# A helical minibinder against a cupredoxin family protein

The binder covers a surface made mostly of loops on a cupredoxin family copper-binding protein from Alphaproteobacteria. Exposed nonpolar side chains lie between a group of basic residues and a group of acidic ones.

Target sequence, possibly one domain of the protein: MPASLPPQRHRAGRRAAPLLALLFILAGGPEARSADPVVVHIDNFTFGPDTITVAPGTAVTWINGDDIPHTVVAKDRLFRSKALDTEDRYTFVFTQPGKYPYFCSLHPHMTGTVVVTGPAG

Starting binder, 92 residues: QFSDKEETALELMRDLQKFLIKRRAGGGGGLSKKEERKMNRVIKTLKMLRPQFKKEKKKLKKEKDKSEERKEKIKRIEILIEMIEILLKEAQ

This is the structural model for those sequences.
């Protein structure tokens, strides 16, 4: 029996199957639950908090609350966002211990640091 | 090799181009109120960046370093300034 597959190229009619597959991915993804998310707000040309300490595997999300674009750029270039307009978000998952200073490339005096402590995951 | 500021400027110029194309395609009503605010913020930022690039170009031209890297950086900045000016004129 060369293939048990029926030749029915099942038309994904009604899109119901993609919705169910999406739900299973969300429920079953092991890496989707690395650590509790941490949020850094960009407000009044400031990263708040400007210094955070997280464990390896933490997702950090920057949210721009200013009425002007900003960026999040690591000094070592490990992470770099696009221009974040008002309400735009950028997320990076930190896996290695260390200090990660970053800045806004449009406003270089806007600086912050992510400190990652603990054994590498 | 683009600096982080240069890369961000290129991204903003592409965003402005998209807004200008959409505005024209919609016969003057192609942008939502939110989109017009976004376009205006991009314009404001590009207007801020233009003199910064001009200043950086002047600093590079004063340096005694004659490397090909410096020459290529000057050319790159000149192109960025010209592209910004073209797009800002188009946006009025």

Helix 1 of the binder runs past target Arg77, Arg80 and Ala83, helix 2 meets target Asp67 and Asp85, and both touch target Leu106. All structures here are predicted, and every outcome is computed from them rather than measured. Each design is made from, and compared with, the best so far, called the incumbent.

## The Leu106 patch and the charged edges

The first design combines L49V and K73A and is predicted to be beneficial. Binder Leu49 rests against target Leu106, which the shorter valine only grazes, while position 73 in helix 3 has no lasting target contact before or after. These contacts do not explain the gain, and neither edit is isolated. Both enter the incumbent.

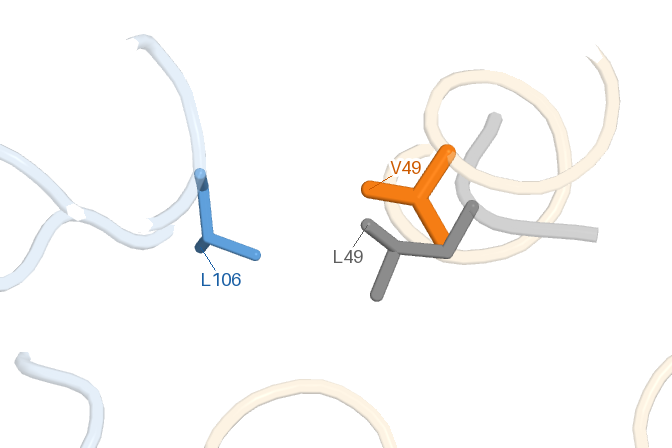
L49V beside target Leu106, with the old side chain gray, the new one orange and target residues blue, as in all close-ups. Dashes in these pictures mark polar contacts in a single prediction; a bond that most other predictions lack is treated as absent in the text.

D4H with K38L is predicted to be strongly deleterious. Binder Asp4 lies against target Val73 and Phe103 and pairs with Arg77, whereas binder Lys38 only brushes target Asp85. The variant has no reliable pose. Losing the aspartate's charge is a plausible cause, though the edits cannot be separated.

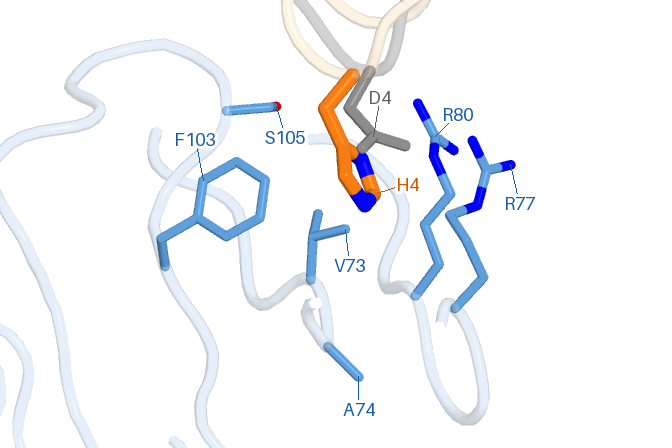
D4H laid onto the earlier pose, near target Val73, Arg77, Arg80 and Phe103.

For E7K with R41P, the predicted effect is strongly deleterious, and the binder cannot be placed with confidence. Binder Glu7 forms salt bridges with target Arg77 and Arg80, as binder Arg41 does with target Asp67 and Asp85. The edits remove these pairings and put a proline, which lacks a backbone amide hydrogen, into helix 2.

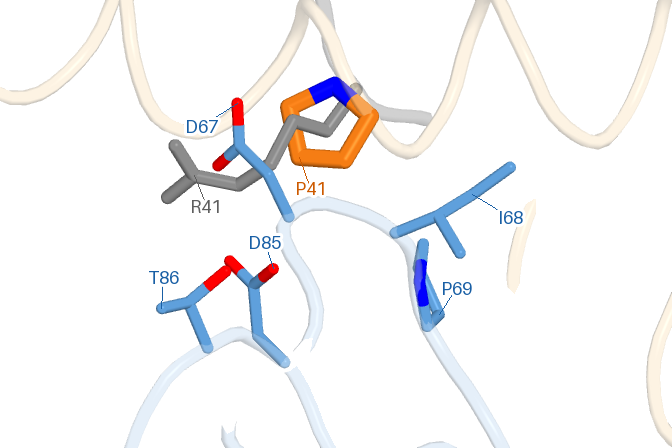
R41P laid onto the earlier pose, near target Asp67, Asp85 and Thr86.

## Helix 1 along Arg80 and Ala83

E11P is predicted to be deleterious. In the incumbent, Glu11 pairs with target Arg80 and hydrogen-bonds to the backbone of target Ala83. Proline offers neither interaction and may distort helix 1; no dependable pose emerges.

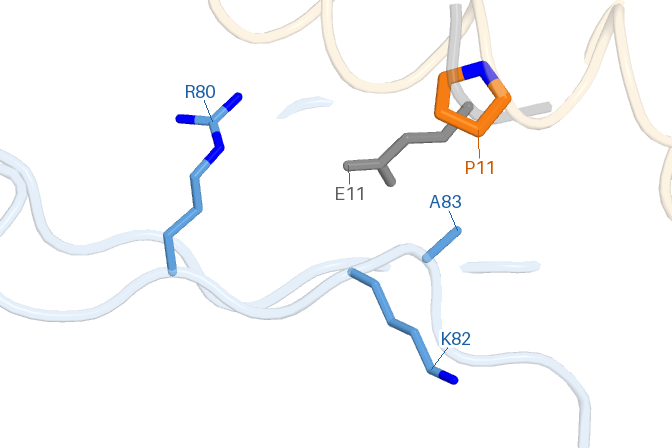
E11P near target Arg80, Lys82 and Ala83.

Together, E11Q and K38E are predicted to be neutral. Binder Gln11 keeps no stable contact, but binder Glu38 finds a salt bridge with target Lys82 as the pose shifts. Binder Arg41 gains target Asp88, and binder Lys44 meets target Pro69 and Asp85, while binder Asp4 and Leu12 lose packing. Gains may offset losses, and the incumbent stays.

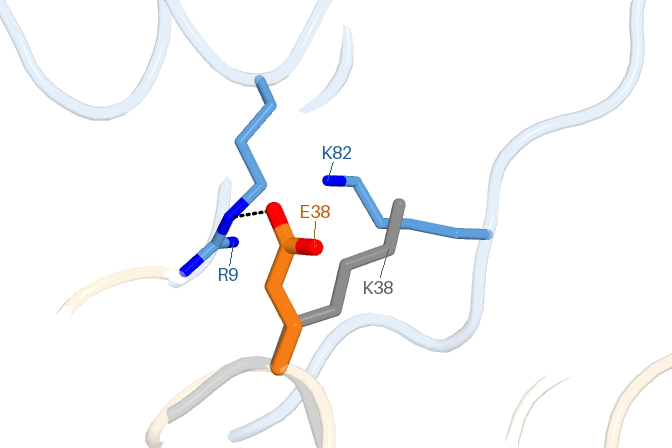
K38E with the old binder laid onto the new pose, near target Arg9 and Lys82.

T8V is also predicted to be neutral and is not retained. Valine preserves the threonine's packing against target Thr71 and Leu106 but cannot make its hydrogen bonds to Arg80 and Ser105. Binder Glu7 also loses its pairing with target Arg77. Shape seems to matter more at position 8 than the hydroxyl does.

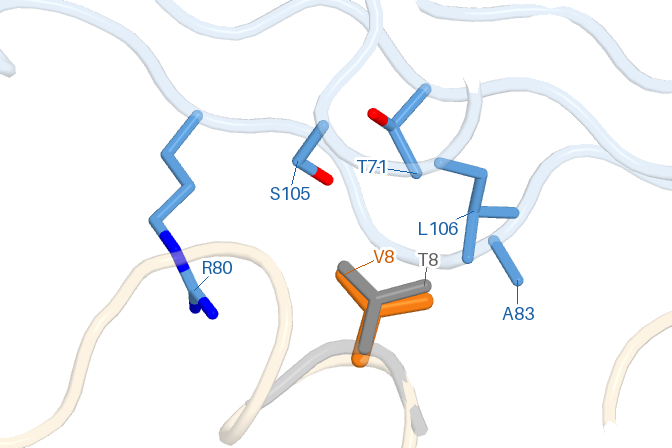
T8V among target Thr71, Arg80, Ser105 and Leu106.

Combining E7L with L12R is predicted to be strongly deleterious. Leucine at position 7 cannot pair with the target arginines, and arginine at position 12 brings a charge to where leucine touches target Leu106. Either could contribute, and the model gives no trustworthy pose to settle it.

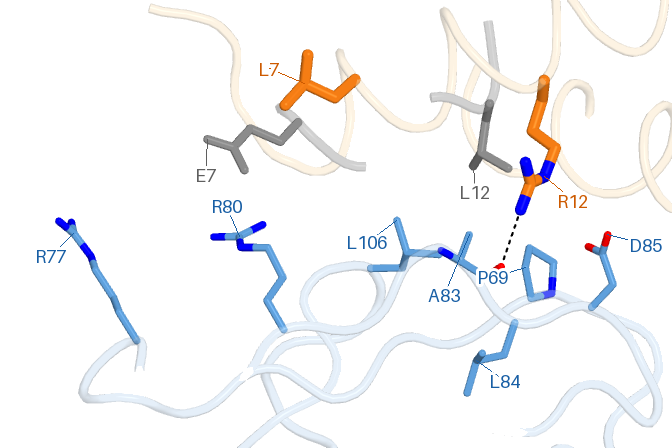
L12R and E7L near target Pro69, Arg77, Arg80 and Leu106.

D4W alone is predicted to be deleterious, leaving the binder's placement uncertain. Tryptophan replaces a small anion, paired with target Arg77 beside Val73 and Phe103, with a large neutral ring. Added nonpolar surface apparently does not make up for the charge.

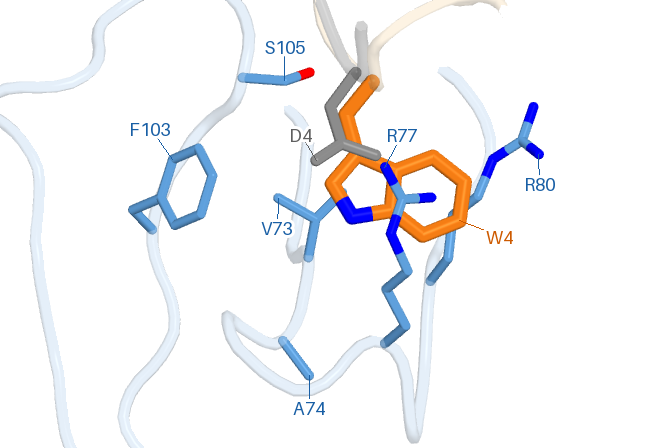
D4W near target Val73, Arg77, Arg80 and Phe103.

## Around Pro69, Ala83 and Pro108

T45A, in helix 2, is predicted to be beneficial and is carried forward. The threonine touches target Leu106, whereas alanine sits against target Ile68 and Pro69. Binder Lys44 and Gln52 gain hydrogen bonds to the backbones of target Asp67 and Leu106, respectively, and binder Met48 reaches target Phe45. A smaller side chain probably lets the helix settle closer.

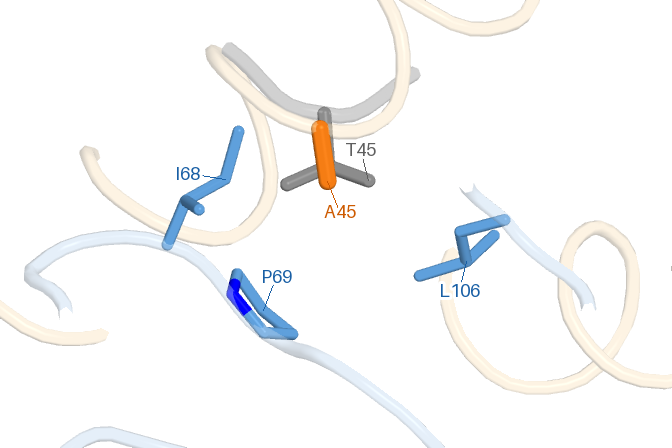
T45A beside target Ile68, Pro69 and Leu106.

Although chemically conservative, E11D is predicted to be strongly deleterious. Binder Glu11 now lies along target Lys82 and Ala83, still bonded to the Ala83 backbone, while the aspartate variant has no well-defined pose. Aspartate keeps the charge but is shorter and less suited to helices, so reach or helix stability may be the issue.

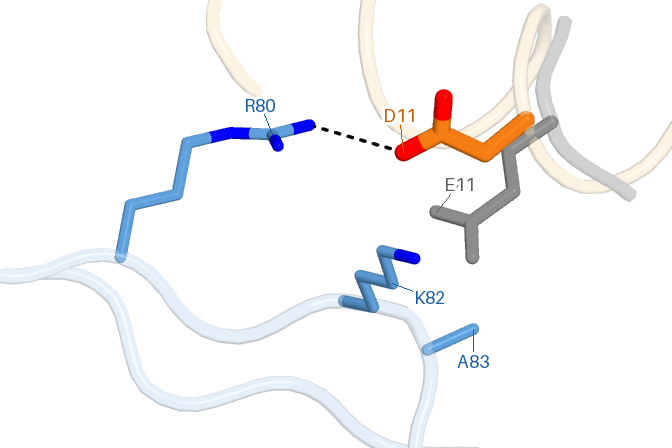
E11D near target Arg80, Lys82 and Ala83.

With K5M, the predicted effect is strongly beneficial, and the design becomes the incumbent. Binder Lys5 leans on target Ser105; methionine instead meets Pro108. Binder Gln1 gains contact with target Phe103, while binder Thr8 leaves target Thr71. A flexible, uncharged side chain likely suits the nonpolar proline ring.

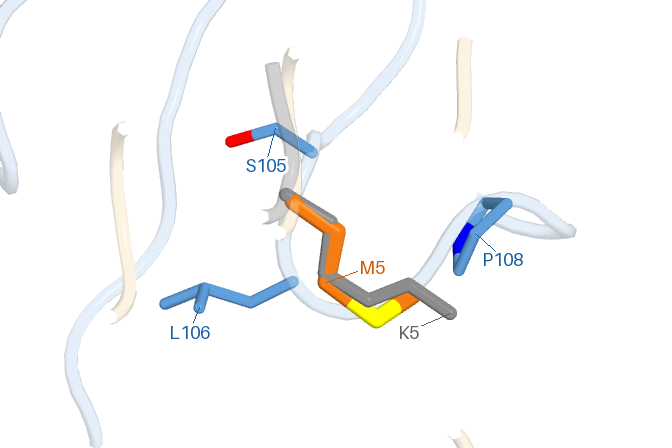
K5M near target Ser105, Leu106 and Pro108.

E7R with V42I is predicted to be beneficial, so both edits are kept. Binder Arg7 still lies against target Arg80, but a salt bridge gives way to neighbouring like charges. Position 42 makes no persistent target contact as valine or isoleucine. The contacts leave the gain unexplained, though the Glu7 salt bridge appears dispensable here.

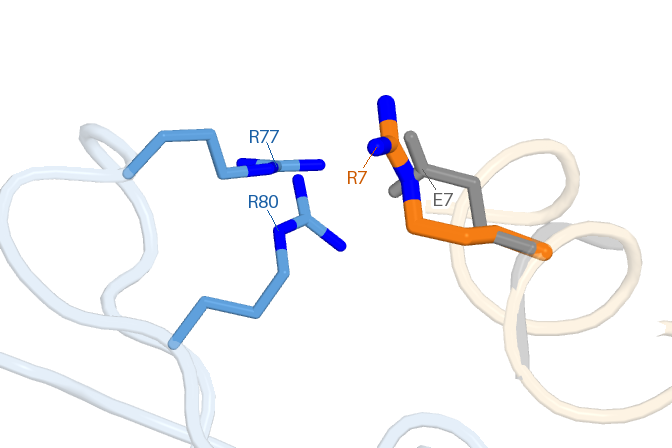
E7R near target Arg77 and Arg80.

A45S is predicted to be neutral, and alanine stays. Serine fits against target Ile68 and Pro69 much as alanine does, although binder Gln52 loses its bond to the target Leu106 backbone. Since threonine fares worse than alanine, size seems more important here than polarity.

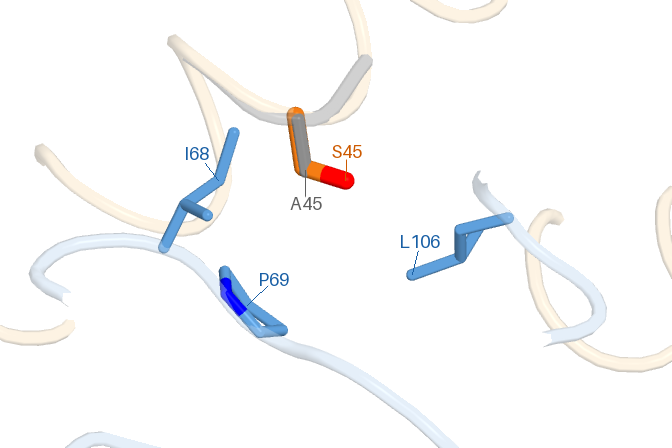
A45S beside target Ile68, Pro69 and Leu106.

## The charged edges and the binder's loops

D4T is predicted to be strongly deleterious. Binder Asp4 now pairs with both target Arg77 and Arg80 and touches Phe103; threonine contacts only Val73. Binder Met5 picks up target Ser105, but that apparently cannot compensate for the missing carboxylate.

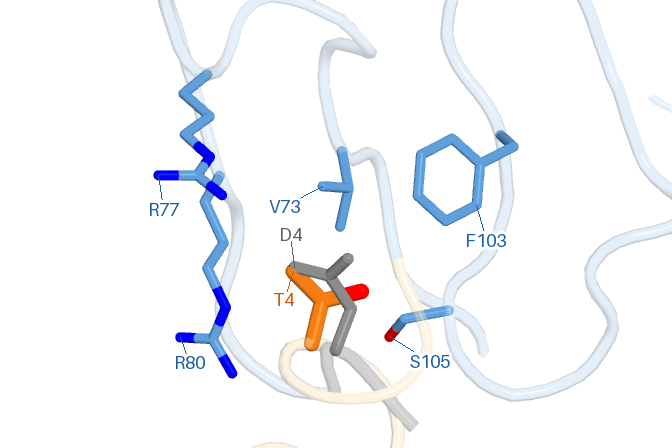
D4T near target Val73, Arg77, Arg80 and Phe103.

The design carrying R41Y and M48H is predicted to be strongly deleterious. Binder Tyr41 keeps the hydrogen bond to target Thr86 and touches Pro69, but loses the arginine's salt bridges with Asp67 and Asp85. Binder His48 retains packing on target Phe45 and Ile68 and bonds to His107. Binder Lys38 pairs with target Asp85, while binder Glu11 lets go of target Lys82 and Ala83. The lost charge is a reasonable suspect, though neither edit is tested alone.

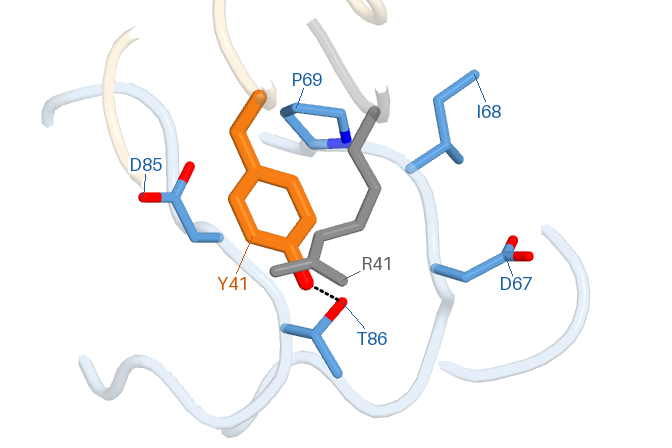
R41Y near target Asp67, Pro69, Asp85 and Thr86.

G30A is predicted to be neutral and is not adopted. Neither glycine nor alanine in this binder loop holds a contact with the target.

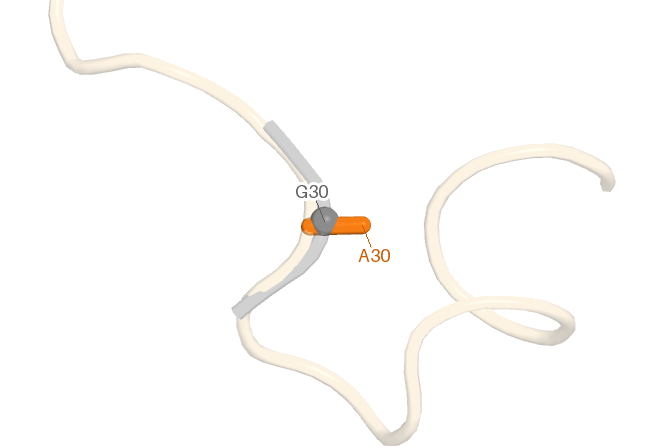
G30A, with no target residue close enough to draw.

Predicted to be neutral as well, Q92A leaves the incumbent in place. The binder's C-terminal residue stays out of the interface in both forms.

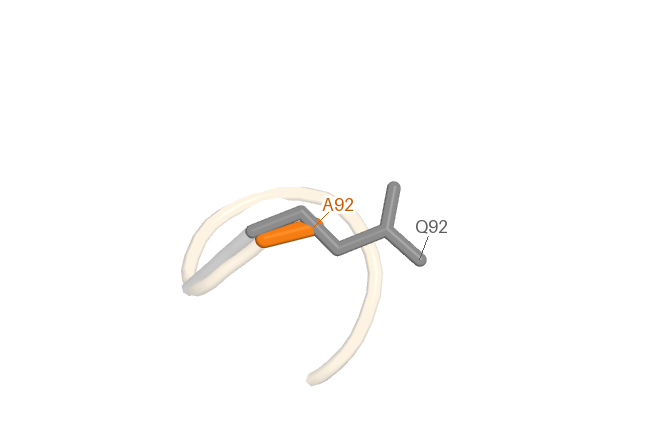
Q92A, with no target residue near enough to show.

D4N with L12V is predicted to be strongly deleterious. Binder Asn4 still touches target Phe103 but forms no salt bridges. Binder Val12 only skims target Ala83, whereas leucine rests on Pro69 and Leu106. Binder Thr8 and Glu11 turn to target Arg80, the latter leaving Lys82 and Ala83, and binder Val49 meets target Leu106. Lost charge and lost packing may both contribute.

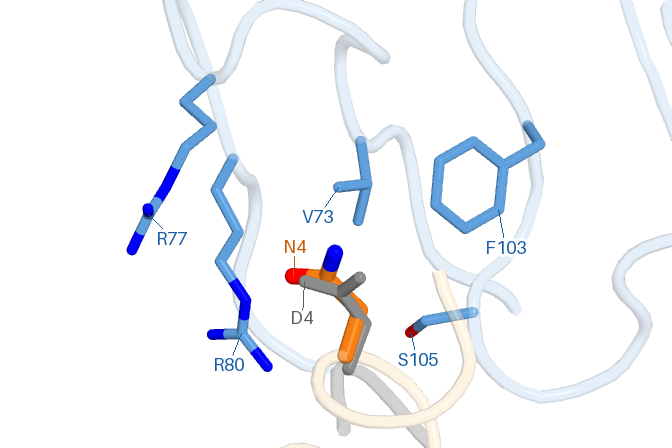
D4N near target Val73, Arg77, Arg80 and Phe103.

## What the target surface favors

The best design carries K5M, E7R, V42I, T45A, L49V and K73A. It is predicted to be a large improvement on the start, with a confidently modelled interface.

Final binder: QFSDMERTALELMRDLQKFLIKRRAGGGGGLSKKEERKMNRIIKALKMVRPQFKKEKKKLKKEKDKSEERKEAIKRIEILIEMIEILLKEAQ

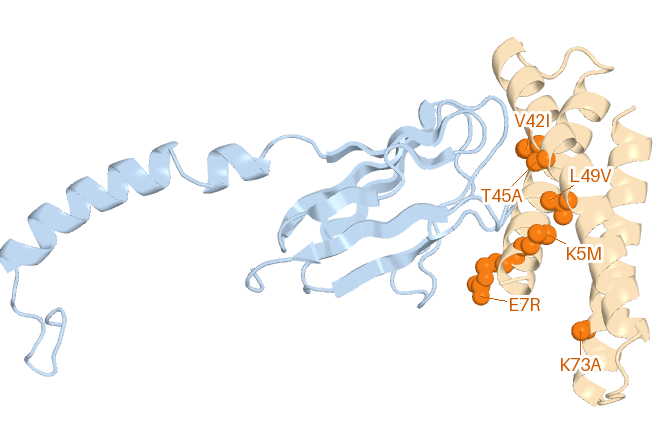
The final complex, with the target pale blue, the binder pale orange and side chains that differ from the start as orange spheres.

On helix 1, the predictions favor aspartate at position 4, facing target Arg77 and Arg80; every design that replaces it fares worse. They favor methionine over lysine at position 5, against target Pro108, and threonine or valine at position 8, against Leu106. Position 11 prefers glutamate, reaching the target Ala83 backbone, to aspartate or proline; glutamine is tolerated alongside K38E in a shifted pose. Position 7 need not be acidic.

On helix 2, they favor alanine or serine at position 45, against target Ile68 and Pro69, with binder Lys44, Met48 and Gln52 making supporting contacts. Binder Arg41 at the target's acidic edge and binder Leu12 over target Pro69 and Leu106 look worth keeping, though both are only ever changed in paired edits. The predictions argue against neutralizing position 4, shortening position 11 or putting proline into either contact helix.